The target is a DUF4365 domain-containing protein from Micrococcales: MELYYFPMTGGAPTVLRGSPERGFNLMEQFQVGYINAIAAAAGCNIAGTPSIDEGIDLLLSHRSDQHVQTGAAYLELQLKSTTQFADLDTDYVSSNMRADRYREFISTNPSMDRIVVIMSLPSDPSEWLEATHDQLALRHCCYWVNLRGANSSTAERPTFRAQKTSIFDDVALCGIMQRIGQGGHP

The starting binder is a 122-residue nanobody: EVQLQASGGGFVQPGGSLRLSCAASGSIDDDFRVGWFRQAPGKEREFVSAILSSRTGRSYYADSVKGRFTISRDNSKNTVYLQMNSLRAEDTATYYCAPFTGTFPEENEDYWGQGTQVTVSS

The site spans target strands carrying Leu59, Tyr74 and Glu76, loops around Asp57 and Ser111, and nearby helices. The binder lays framework residues Phe37, Phe47 and Tyr60 across the strands, while CDR3 pairs with the backbone of target Ala72 and Tyr74. Numbering is sequential along each chain and follows no antibody scheme. All complexes here are modeled, and all binding outcomes are predictions drawn from them.

## Variant 1

F104S+P105L is predicted to be unfavorable for binding. Binder Phe104 in CDR3 rests against target Tyr74 and shares a backbone hydrogen bond with Ala72; serine keeps neither contact. Leu105 only grazes target Gln69, and binder Thr103 leaves target Ile180. The loop appears to loosen, and the starting design remains the incumbent, the best so far.

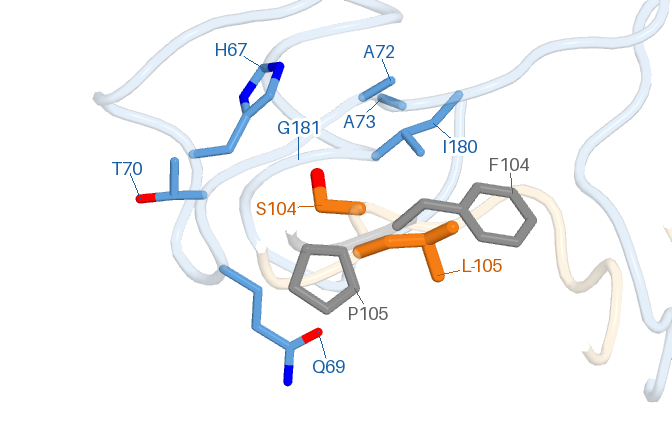
F104S+P105L near target Gln69 and Ala72, with the old binder laid onto the new pose, old side chains gray, new ones orange and target residues blue. Dashes in these pictures mark polar contacts in a single prediction; the text counts only contacts that most of the models share.

## Variant 2

Predicted affinity with T103S+F104V improves greatly over the incumbent. Binder Val104 keeps both the backbone bond to target Ala72 and the packing against Tyr74, while Ser103 largely withdraws from target Ala73 and Ile180. Valine's preference for extended backbones may suit this strand pairing, although the contacts do not explain so large a gain. Both changes are carried forward.

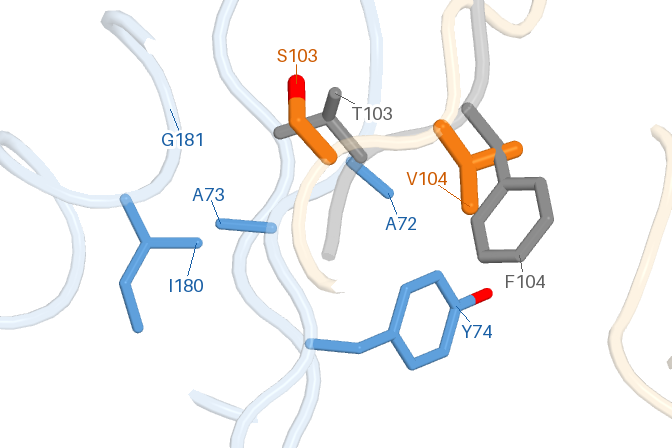
T103S+F104V beside target Ala72, Tyr74 and Ile180.

## Variant 3

Modeled binding with G102A+P105L worsens sharply. Binder Ala102 retains glycine's backbone bonds to target Tyr74 and Ser111 and adds contact with Asp113. Leu105 still meets target Gln69, but binder Glu106 stops packing against target Arg63. Losing proline's rigidity may hurt, though neither change is tested alone.

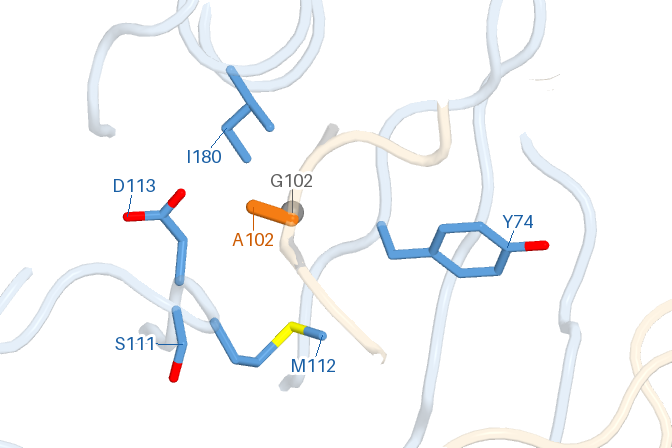
G102A among target Tyr74, Ser111 and Asp113.

## Variant 4

S59G+T101I is computed to be strongly unfavorable. Binder Ser59 in CDR2 and Thr101 in CDR3 only skim the target, and Ile101 finds no lasting contact. Elsewhere, binder Arg33 loses a hydrogen bond to target Ser111, and binder Phe100 leaves target Leu59, suggesting an indirect effect on loop shape.

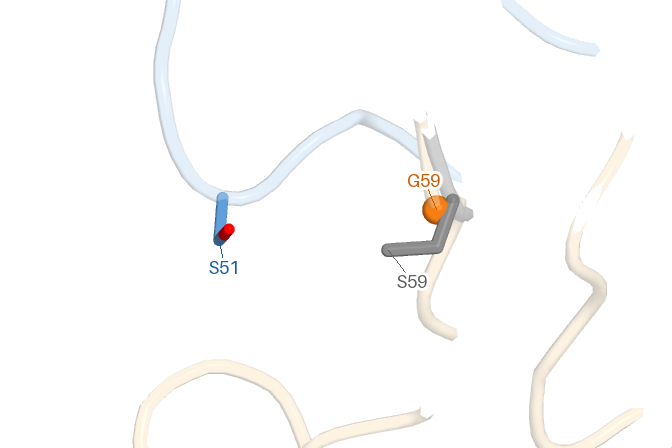
S59G next to target Ser51.

## Variant 5

Expected affinity with R58K+G102R rises above the incumbent's. In CDR2, Lys58 keeps the salt bridge to target Asp57 and adds one to Glu76. Binder Arg102 preserves glycine's backbone bonds while forming a salt bridge with target Asp113, lying against Ile180 and hydrogen bonding to the backbone of Gly183 and Gly184. Both new side chains find acidic partners, so either could contribute, and both are kept.

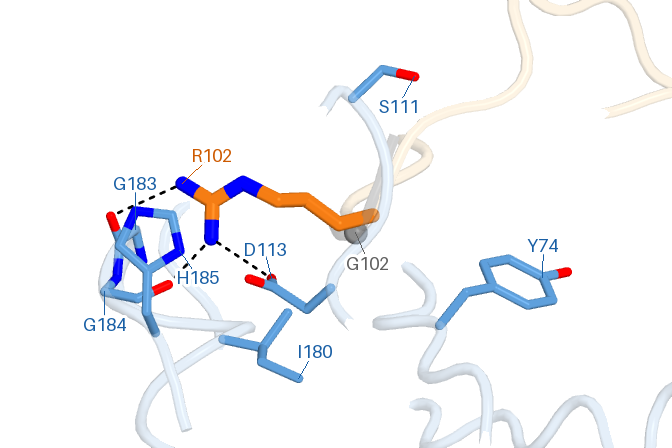
G102R with target Asp113, Ile180, Gly183 and Gly184.

## Variant 6

Binding with R102L+P105N is predicted to worsen greatly. Binder Leu102 touches target Met112 and Asp113 but gives up the salt bridge and the bonds to Ser111, Gly183 and Gly184. Asn105 settles against target Gln69. A hydrocarbon beside aspartate is probably a poor exchange, though proline's removal may also matter.

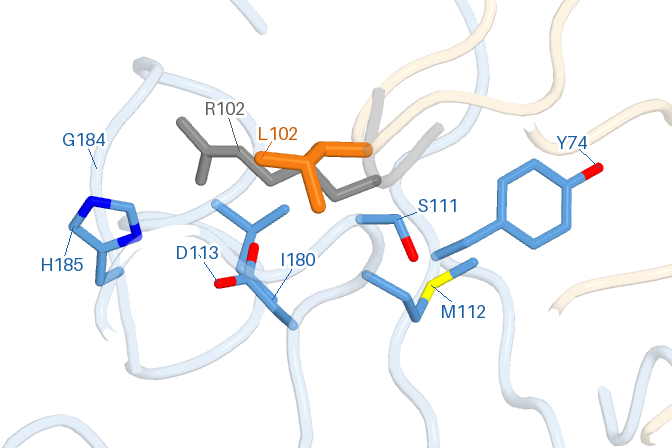
R102L near target Met112 and Asp113.

## Variant 7

L52M+K58N has essentially no predicted effect. In CDR2, Met52 reaches target Met112, which leucine did not, while Asn58 trades salt bridges with target Asp57 and Glu76 for a hydrogen bond to Asp57. The changes may offset each other, or each may matter little. The incumbent stays.

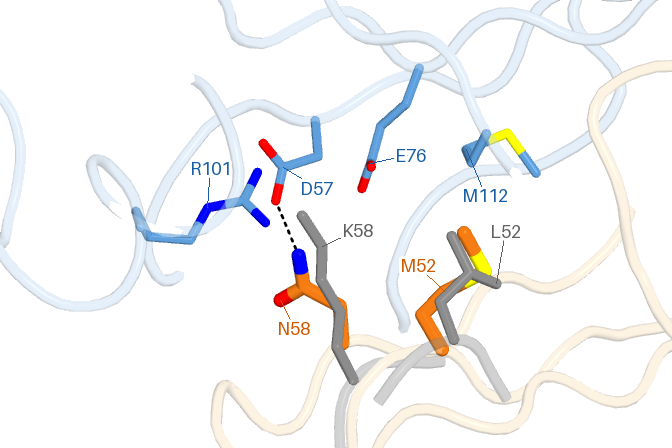
L52M+K58N with target Asp57, Glu76 and Met112.

## Variant 8

Computed affinity with R102S+V104L stays about level with the incumbent's. Binder Ser102 loses arginine's salt bridge and reach, but hydrogen bonds to both the side chain and backbone of target Asp113. Leu104 reproduces valine's contacts. A small polar residue can apparently serve at 102, but neither change is adopted.

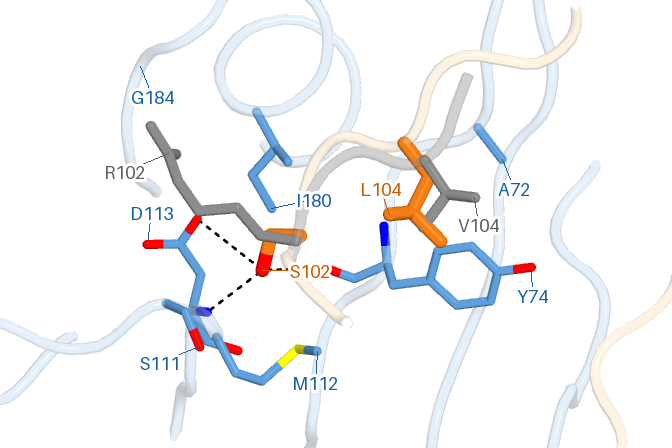
R102S+V104L beside target Ala72, Tyr74 and Asp113.

## Variant 9

F100D+R102G is highly unfavorable in the prediction. The variant cannot be placed reliably on the target, so its contacts are unknown. In the incumbent, binder Phe100 sits among target Leu59, Tyr74 and Met112, where burying a carboxylate would probably be costly. Glycine also removes the side chain that pairs with target Asp113.

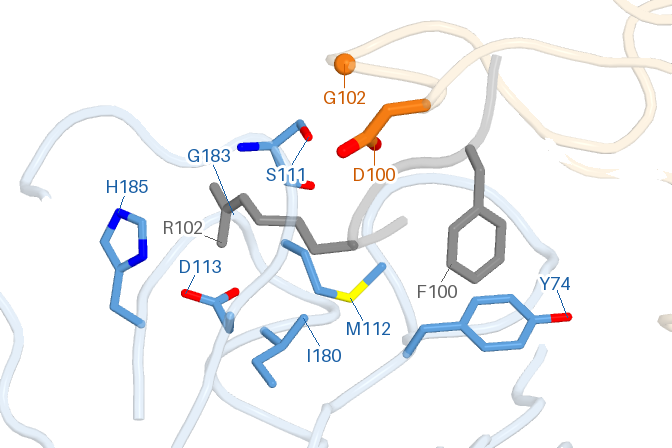
F100D+R102G laid onto the earlier design's pose, near target Tyr74, Met112 and Asp113.

## Variant 10

Predicted affinity with R102Y+E106L falls far below the incumbent's. Binder Tyr102 still lies against target Asp113 and Ile180, and Leu106 packs against target Arg63, Gly71 and Ala72. However, the salt bridges to Asp113 and Arg63 both vanish, along with several hydrogen bonds. Packing alone seems a poor substitute.

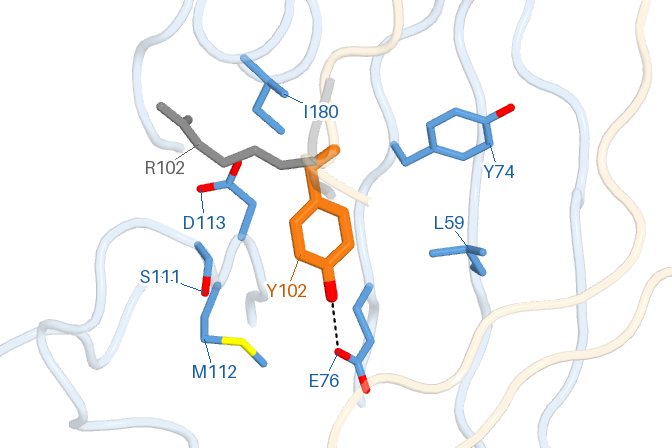
R102Y among target Tyr74, Asp113 and Ile180.

## Variant 11

Modeled binding with T101I+R102G worsens markedly. The pose shifts: binder Ile101 has no stable partner, and Gly102 loses even the backbone bonds to target Tyr74 and Ser111. Binder Phe100 leaves target Leu59, as in variant 4, suggesting that isoleucine at 101 disturbs its neighbor.

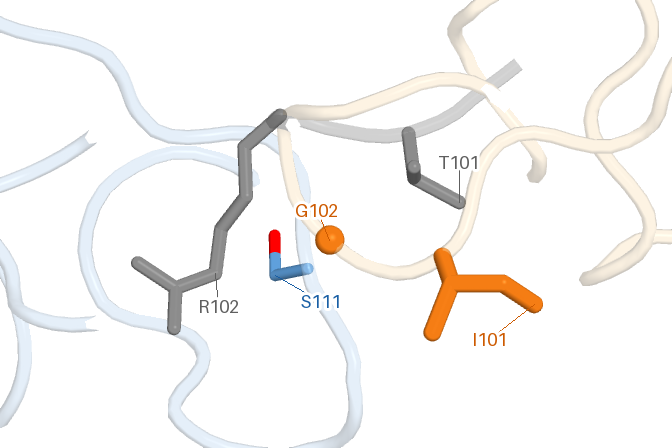
T101I+R102G near target Ser111, with the old binder laid onto the new pose.

## Variant 12

R102G+V104L is predicted to be unfavorable. Both positions keep their backbone pairing, but binder Gly102 offers nothing to target Asp113. Variant 8 differs only in having serine at 102 and matches the incumbent, which supports the value of a polar side chain there.

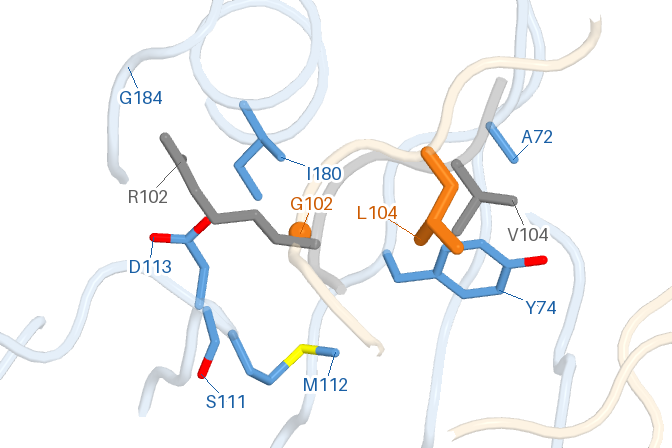
R102G+V104L beside target Ala72, Tyr74 and Asp113.

## Variant 13

Expected affinity with S59T+P105Y declines steeply from the incumbent's. Binder Thr59 gains a hydrogen bond to target Ser51, and Tyr105 leans on target Gln69. Meanwhile, binder Glu106 detaches from target Thr70, and binder Lys58 loses its bridge to target Glu76. These losses may outweigh the local gains.

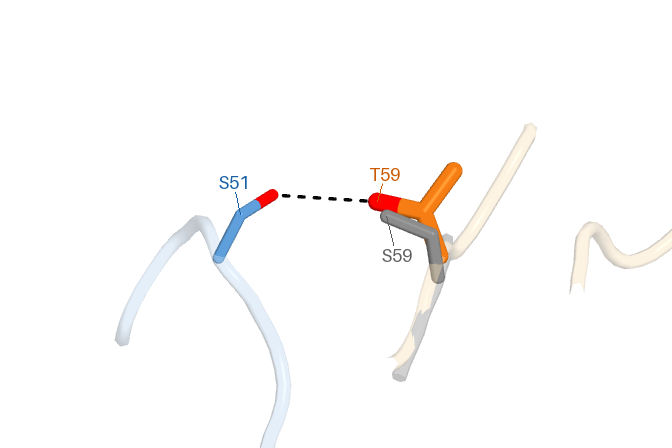
S59T next to target Ser51.

## Variant 14

Binding with R33Y+T56S is predicted to improve. Arg33 in CDR1 hydrogen bonds to target Ser111 but sits near the similarly charged Arg114. Tyrosine instead hydrogen bonds to Arg114 and packs against Ser111 and Met112. Binder Ser56 stays peripheral, while binder Asp31, Leu52 and Ser53 gain hydrogen bonds. Relief of repulsion is a plausible cause, though R33Y is not tested alone. Both changes enter the incumbent.

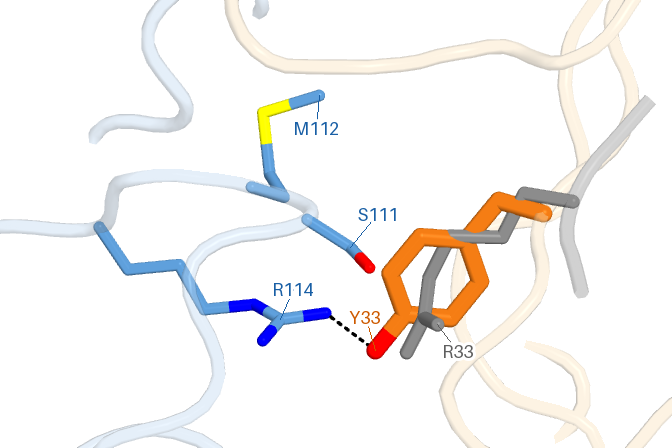
R33Y with target Ser111, Met112 and Arg114.

## Variant 15

S53V+T101V is computed to be unfavorable. Binder Val53 lacks the hydroxyl that bonded to target Glu104, while Val101 remains as marginal as threonine. Binder Tyr33 switches its hydrogen bond from target Arg114 to Glu76, and binder Leu52 loses its bond to Arg114. A new salt bridge from binder Asp31 to Arg114 apparently does not compensate.

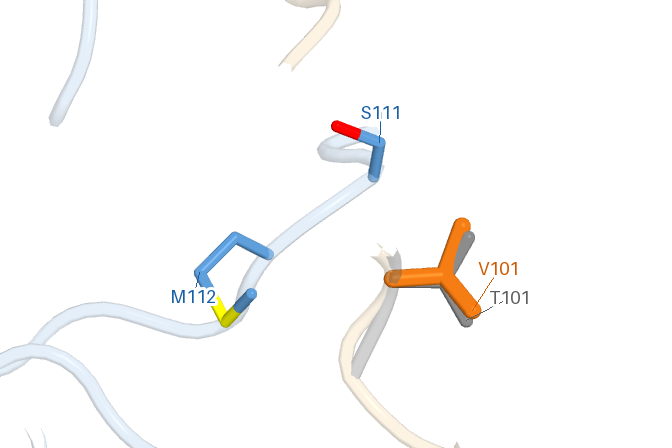
T101V near target Ser111 and Met112.

## Variant 16

Predicted affinity with K58W+P105Y drops far below the incumbent's. Binder Trp58 lies against target Pro50, Glu54 and Asp57 but cannot form lysine's salt bridge, and Tyr105 meets target Gln69 as proline did. Hydrogen bonds to target Arg114 and Glu104 also disappear. A bulky ring may suit the acidic loop poorly, or the missing proline may be responsible.

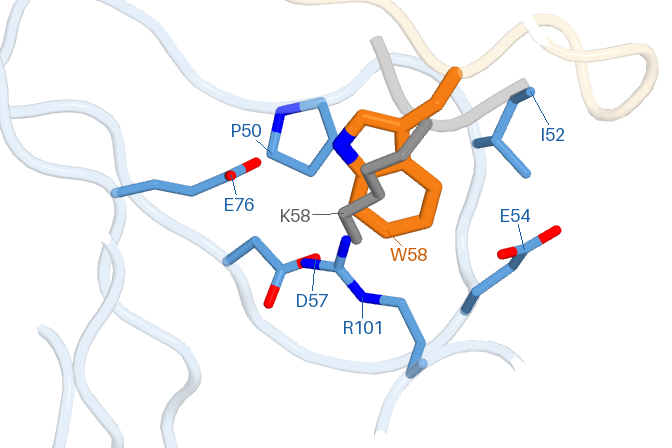
K58W beside target Pro50, Glu54 and Asp57.

## The final design

The best design is variant 14, which carries R33Y+T56S+R58K+G102R+T103S+F104V. Its interface is modeled with confidence, and it is predicted to bind far better than the starting nanobody.

Its sequence is: EVQLQASGGGFVQPGGSLRLSCAASGSIDDDFYVGWFRQAPGKEREFVSAILSSRSGKSYYADSVKGRFTISRDNSKNTVYLQMNSLRAEDTATYYCAPFTRSVPEENEDYWGQGTQVTVSS

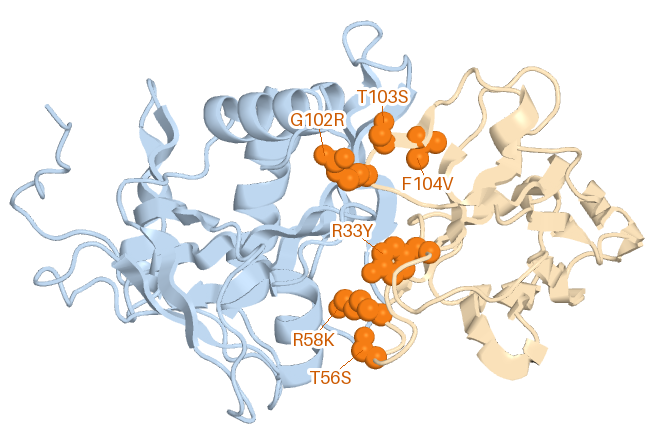
The final complex, with the target pale blue, the binder pale orange and side chains that differ from the start as orange spheres.

The predictions favor an aromatic core, with binder Phe37, Phe47, Tyr60 and Phe100 covering the strands around target Leu59 and Tyr74. Beside it, CDR3 should keep its backbone pairing, with a hydrophobic residue such as valine at 104.

Around that core, they favor polar complementarity. Binder position 102 suits arginine, or perhaps serine, facing target Asp113, and position 58 suits lysine or another hydrogen bond donor facing target Asp57. The best design also pairs binder Tyr33, Ser53 and Glu106 with target Arg114, Glu104 and Arg63, respectively.

They disfavor aspartate at binder position 100, nonpolar residues at 102, and hydrophobic replacements at 53, 58 or 106. Every variant that replaces binder Thr101 or Pro105 also fares worse, despite the modest contacts of these residues. Because the changes come in pairs, these cautions about single positions remain inferences.